# Substitutions in a minibinder against a Myxococcia host attachment protein

The target was the host attachment protein from Myxococcia, or possibly one domain of it.

Target sequence: MAKTWILVAHDAGARFFENDGPGKGIELTEEIDHPEGRERDRDFDADRPGRSFRKNSADPRRAAMSRSQTPHERAVSDFARTLAQKLQHGRMENRYDRLVLVAPPRFLGLLRSALDAPTAQLVVGSLDKDLAASKEADLVERLGEVIAV

Starting minibinder sequence: SMDLEEFLKILKKFDPDFEKQFIFIYEQLEELIEMYESGEVDKEEFIKILMKILRVPGFFSKNLKEKVEEDKENGILQ

Folding the sequences together gives this model.
Amino acid sequence: MAKTWILVAHDAGARFFENDGPGKGIELTEEIDHPEGRERDRDFDADRPGRSFRKNSADPRRAAMSRSQTPHERAVSDFARTLAQKLQHGRMENRYDRLVLVAPPRFLGLLRSALDAPTAQLVVGSLDKDLAASKEADLVERLGEVIAV
Amino acid sequence: SMDLEEFLKILKKFDPDFEKQFIFIYEQLEELIEMYESGEVDKEEFIKILMKILRVPGFFSKNLKEKVEEDKENGILQ
Repeated sequence: MAKTWILVAHDAGARFFENDGPGKGIELTEEIDHPEGRERDRDFDADRPGRSFRKNSADPRRAAMSRSQTPHERAVSDFARTLAQKLQHGRMENRYDRLVLVAPPRFLGLLRSALDAPTAQLVVGSLDKDLAASKEADLVERLGEVIAV
Repeated sequence: SMDLEEFLKILKKFDPDFEKQFIFIYEQLEELIEMYESGEVDKEEFIKILMKILRVPGFFSKNLKEKVEEDKENGILQ
């Protein structure tokens, strides 16, 4: 039977589930906490310890690029890359045949951007919804939109 | 007459996501049939799971609706 991994993720954490065929349900296999995703950006003075190479640079492009990704956004983007690496390792080890992604729209975009092409090709469905707090029974119902678990 | 391989090539030209979704639904149906033939599920369970697979809702129409909404948001469709 084909094995499907289901990743339910958001800024502050992720749950990996496994499904081993239609109607067989889901089994939680890993849960990852990401407390940095619960923190909101504070005053940009938090950049002081890692100040830019030349604080008084007049380059508007550099200043604009610095403001486009806050510390919180970097933490969330890094978390998406970590999750993508776990999916890619699982693929390379033949631990699943299909992949389903469940995440809020912004985080789903970060995940998709971080996946290499072979792993992205295994995605058979996605839900652009924050289901991180959903109980397993509610997850099974919502997953019925993209896979028969 | 058109065989399955030619049909899949046409689906892929129309939308690669439709081909992938069709193949996935077909695979789930094959898996369910194997479960029934092996005795893992009885007739009542088979029908229940079959309805779940067939209710993977609008795998064509929902994806098409989402594509149309994206095009509207990007100014491609008015």

All structures, and every gain, loss or lack of change described here, were computed rather than measured.

## Helix 2 and the target's P22 and R98

The first round, E31L/K52Q, was disfavored by the calculation relative to the starting design. Binder E31, in helix 2, had formed a salt bridge with target R98 and rested against M1 and P22; leucine kept only P22. Position 52, in helix 3, merely grazed the target with either side chain. Hydrogen bonds from binder K20 and Q28 to the backbones of target Q121 and A148 also disappeared, so lost polar contacts probably contributed.

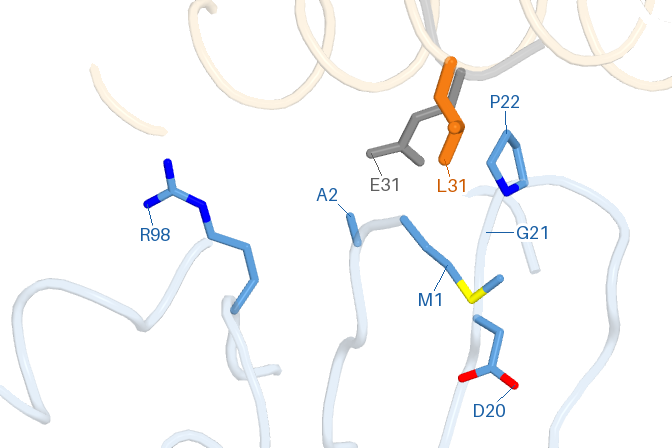
E31L is shown with the old side chain in gray, the new one in orange and target residues, including M1, P22 and R98, in blue. These views use one predicted model apiece and draw its polar contacts as dashes; the text counts only contacts that most of the models share.

Predicted binding was also weaker with E31W/M35F. Tryptophan lay against target A2 and P22 but could not replace the salt bridge. Farther along helix 2, phenylalanine kept the methionine's contacts with target M1, P22 and K24 and added G21. Binder F59 reached target E145, while binder K20 lost its hydrogen bond to target Q121. The added packing apparently did not offset the polar losses.

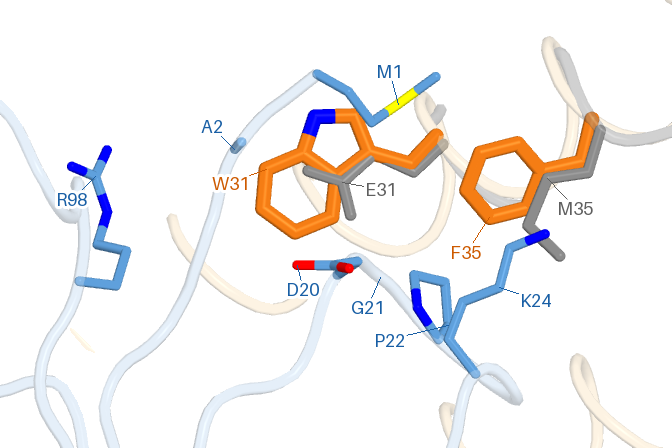
E31W/M35F is shown beside target M1, A2, G21, P22, K24 and R98.

E27S/E31I was inferior by the score. Both binder glutamates had formed salt bridges with target R98. Serine made a hydrogen bond to it instead, and isoleucine settled against target A2 and P22. This suggested that the positively charged arginine was better served by acidic partners than by neutral ones.

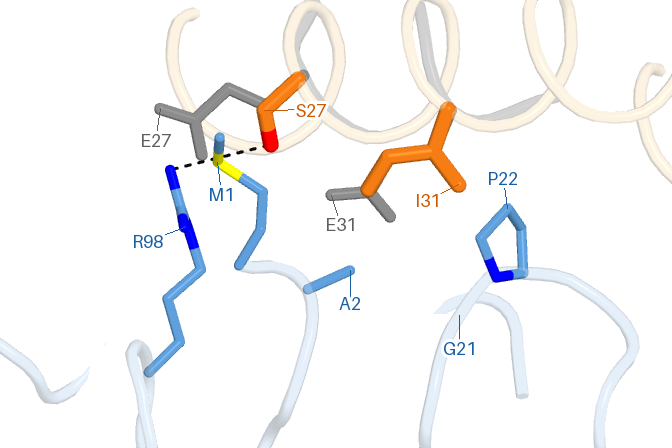
E27S/E31I is shown with target A2, P22 and R98.

## Helix 2 near target V123 and V124

In round 4, K20Y/R55K weakened the modelled interaction. Binder K20, in helix 2, had hydrogen-bonded to the backbone of target Q121 and V123, whereas tyrosine found no lasting contact. In helix 3, lysine gave up the arginine's marginal contact with target G144. A rigid ring may have been less able than a flexible chain to reach the backbone.

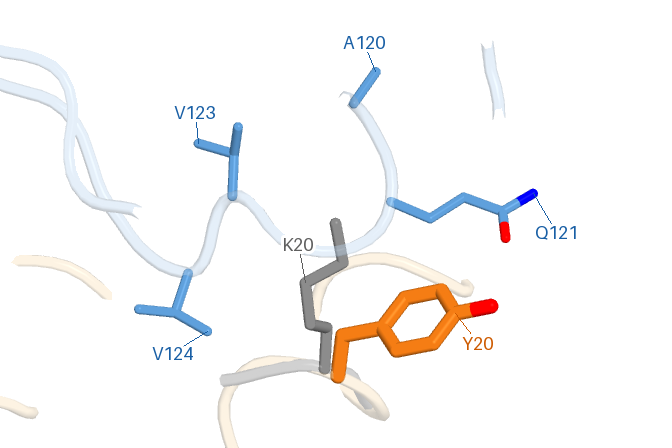
K20Y is shown near target A120, Q121, V123 and V124.

F24L/R55K was favored by the calculation and became the best design so far, with both substitutions carried forward. At position 24 of helix 2, leucine met the same target residues as phenylalanine: R98, V124 and I147. Binder K55 had no persistent partner, but binder Q28 gained packing against target I147 and A148. The smaller leucine may have let the helix sit more snugly, although neither substitution was tested alone.

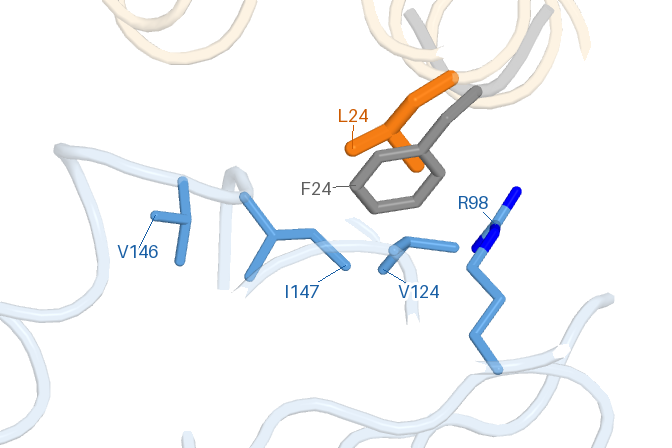
F24L is shown against target R98, V124, V146 and I147.

## Helices 2 and 3 along the target's loops

L24E/M35Y was predicted to be severely damaging relative to the new best design. Glutamate formed a salt bridge with target R98 and stayed against V124 but lost I147. Tyrosine retained the methionine's contacts with target M1, P22 and K24. Binder Q28 traded target I147 for P22, and binder E31 lost target M1. Placing a charge beside hydrophobic side chains may have cost more than the salt bridge returned, and the tyrosine may also have contributed.

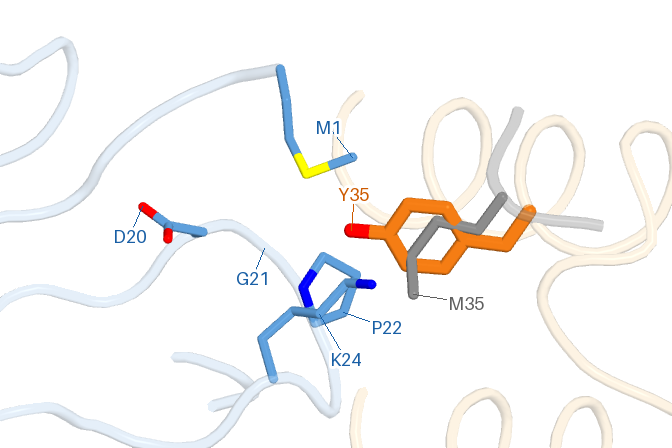
M35Y is shown with target M1, P22 and K24.

With L24T/I53W, predicted binding was much weaker. Threonine kept only target V124 of the leucine's partners. In helix 3, tryptophan kept the isoleucine's contact with target A148 but lost P22. Binder V56 came away from target V146 and I147, and target P22 lost binder M35 while gaining L32. The bulky indole may have disturbed the seating of helix 3.

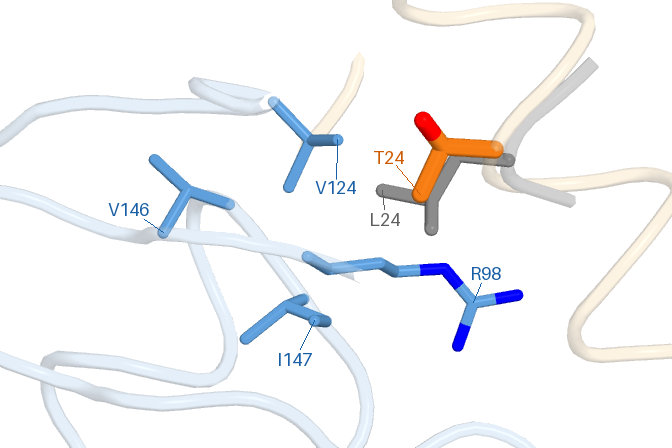
L24T is shown facing target R98, V124, V146 and I147.

The calculation strongly disfavored E27I/I53F. Isoleucine only brushed target R98, where glutamate had made a salt bridge. Phenylalanine stayed against target A148 but lost P22, and binder V56 lost target V146. Both the missing charge pair and the poorer packing of helix 3 were plausible causes.

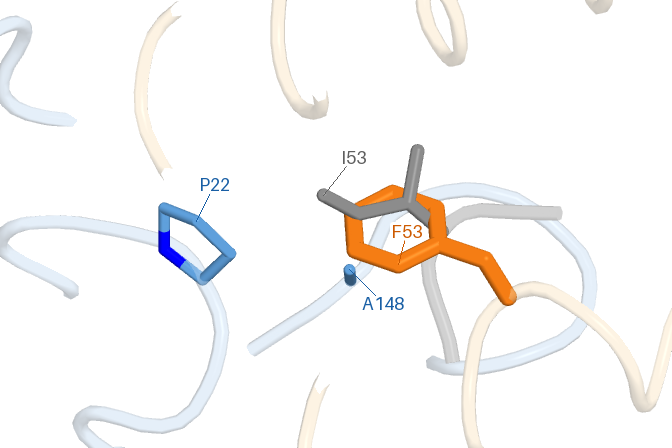
I53F is shown beside target P22 and A148.

In round 9, L24F/E40I was inferior by the score. Restoring phenylalanine preserved the contacts with target R98, V124 and I147, but binder Q28 lost the packing it had gained in round 5. Binder E40, in a loop, had formed a salt bridge with target K24, and isoleucine made no stable contact in its place. Either loss could have accounted for the decline.

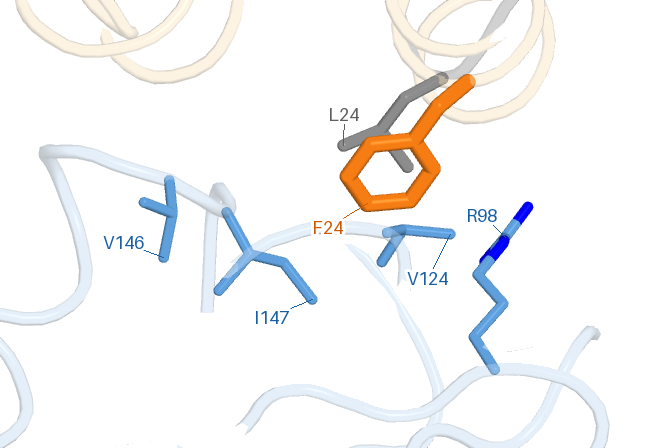
L24F is shown with target R98, V124, V146 and I147.

The modelled interaction got weaker with I53F/V56Q, both in helix 3. Phenylalanine again kept target A148 and lost P22, which binder L32 picked up. Valine had nestled against target V146 and I147, whereas glutamine lay against G144. That hydrophobic patch seemed to suit a compact nonpolar side chain better than a longer polar one.

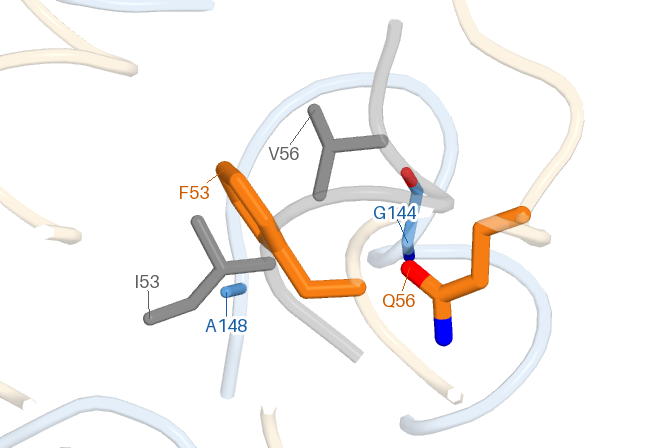
I53F/V56Q is shown near target G144 and A148, with the old binder superimposed on the new pose.

K20Q/K52F was predicted to be damaging. Glutamine preserved the lysine's hydrogen bond to the backbone of target V123 and added contact with V124. Phenylalanine rested against target A148 and V149, which binder K52 had only skimmed, along with target G23 and V140. These contacts did not explain the result, although both substitutions removed a positive charge.

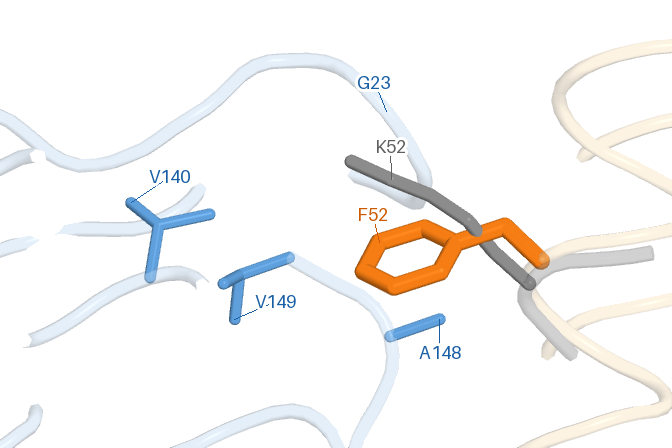
K52F is shown among target G23, V140, A148 and V149.

## Binder position 24 and sites outside the contact surface

L24K/Q28N was far inferior by the score. Binder L24 had lain against target R98, V124 and I147, while binder Q28 had contacted target I147 and A148 and hydrogen-bonded to the A148 backbone. The variant could not be placed reliably on the target, so its contacts were unknown. A positive charge near R98 and the shorter reach of asparagine were possible liabilities.

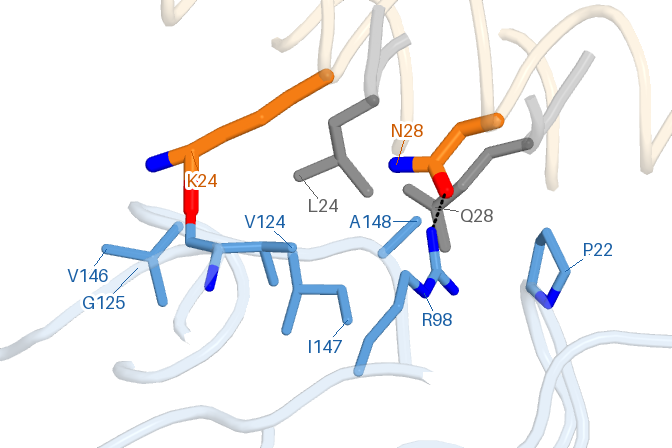
L24K/Q28N is shown with target residues including R98, V124, I147 and A148.

F14K/M51K was predicted to be tolerated, with essentially no change, and was not carried forward. Neither position 14 in helix 1 nor position 51 in helix 3 held a lasting contact with the target before or after substitution, consistent with the neutral outcome.

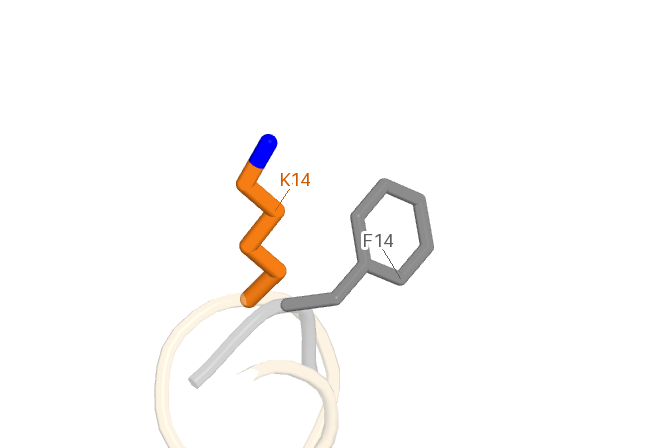
F14K is shown with no target residue close enough to be drawn.

In round 14, L24F/M35Y made predicted binding much weaker. Phenylalanine kept the leucine's partners, but binder Q28 again lost its packing against target I147 and A148. Tyrosine stayed against target P22 and K24 and hydrogen-bonded to the backbone of D20, while giving up M1. Every variant with an aromatic residue at binder position 35 had declined, hinting that flexible methionine fitted better, though each carried a second substitution.

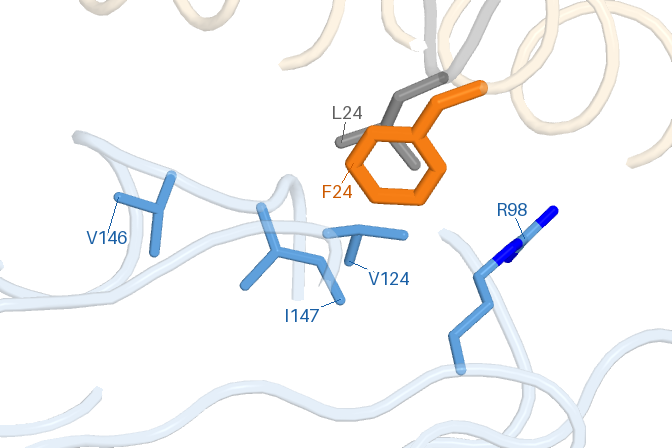
L24F is shown beside target R98, V124, V146 and I147.

The calculation disfavored L24K/Y26M. Lysine hydrogen-bonded to the backbone of target V124 and V146 and remained against V124, but lost the leucine's packing with R98 and I147. Position 26, also in helix 2, had no regular target contact as either residue. The new hydrogen bonds may not have repaid the lost packing and the cost of a charge at this site.

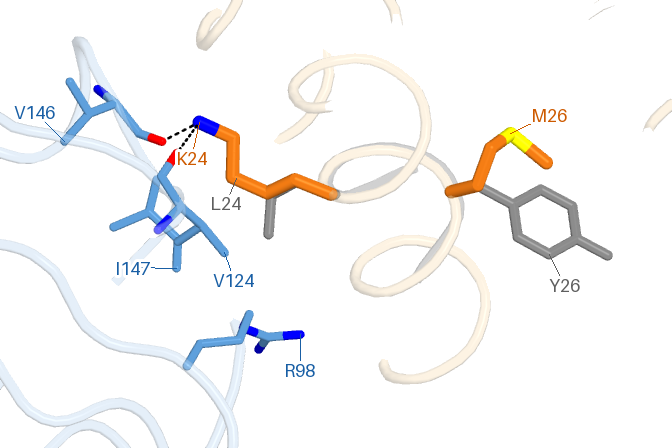
L24K/Y26M is shown with target R98, V124, V146 and I147.

With L24G/P57G, the modelled interaction got much stronger, and both substitutions were kept. Glycine at position 24 only grazed target R98 and V124, and position 57 in helix 3 had no sustained contact before or after. Binder D17 gained a salt bridge with target R112, while binder K20 moved its backbone hydrogen bond from target V123 to A120 and came to rest against Q121. Binder M35 lost target K24, and binder I53 lost target P22. Removing the leucine side chain, releasing the proline's backbone constraint, or both may have let the binder settle differently.

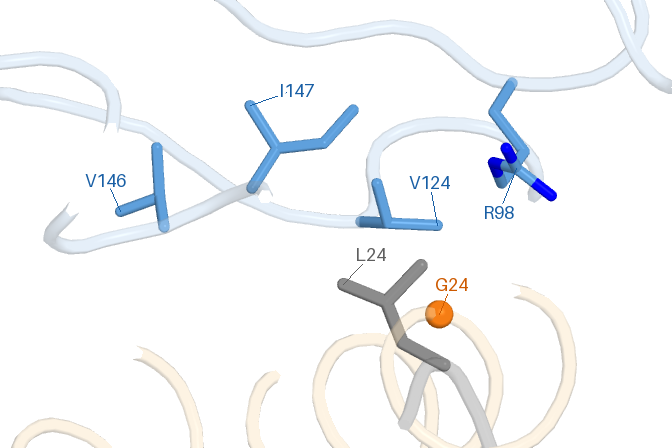
L24G is shown opposite target R98, V124, V146 and I147.

## The whole interface

The best design overall came from round 16. It differed from the start by F24G/R55K/P57G, was far superior to it by the score, and had a confidently predicted interface.

Final sequence: SMDLEEFLKILKKFDPDFEKQFIGIYEQLEELIEMYESGEVDKEEFIKILMKILKVGGFFSKNLKEKVEEDKENGILQ

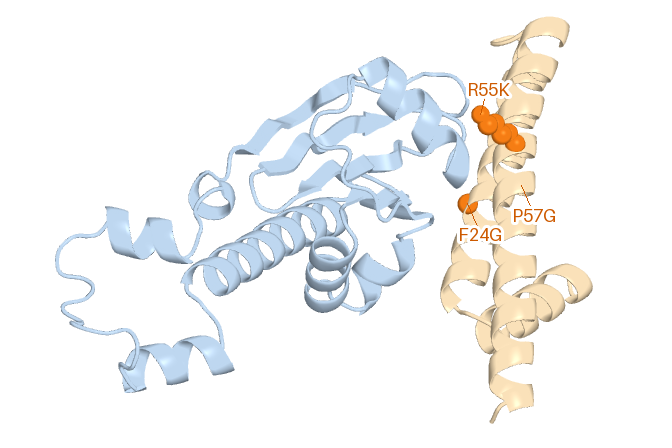
The final complex is shown with the target in pale blue, the binder in pale orange and the side chains that differ from the start as orange spheres.

The predictions favored a binder that met the target's basic residues with acidic side chains: binder E27 and E31 at target R98, binder E40 at target K24 and, in the final design, binder D17 at target R112. Long polar side chains reached the target's backbone, with binder K20, Q28 and K52 hydrogen-bonding to target A120, A148 and V149, respectively. Nonpolar side chains covered the target's loops. Binder M35 lay against target M1 and P22, binder I49 against target P22 and G23, binder V56 against target V146 and I147, and binder F59 against target E145.

At binder position 24, the favored designs carried leucine and then glycine, each introduced with a helix 3 substitution. Small size alone did not ensure a gain, since the threonine variant fared poorly. The predictions disfavored variants that put a charge at position 24, removed the glutamates at 27, 31 or 40, placed aromatic rings at 20, 31, 35, 52 or 53, shortened Q28, or made position 56 polar. Because substitutions always came in pairs, these preferences remained inferences. Overall, the calculation favored keeping the charge pairs and backbone hydrogen bonds over adding bulk to the interface.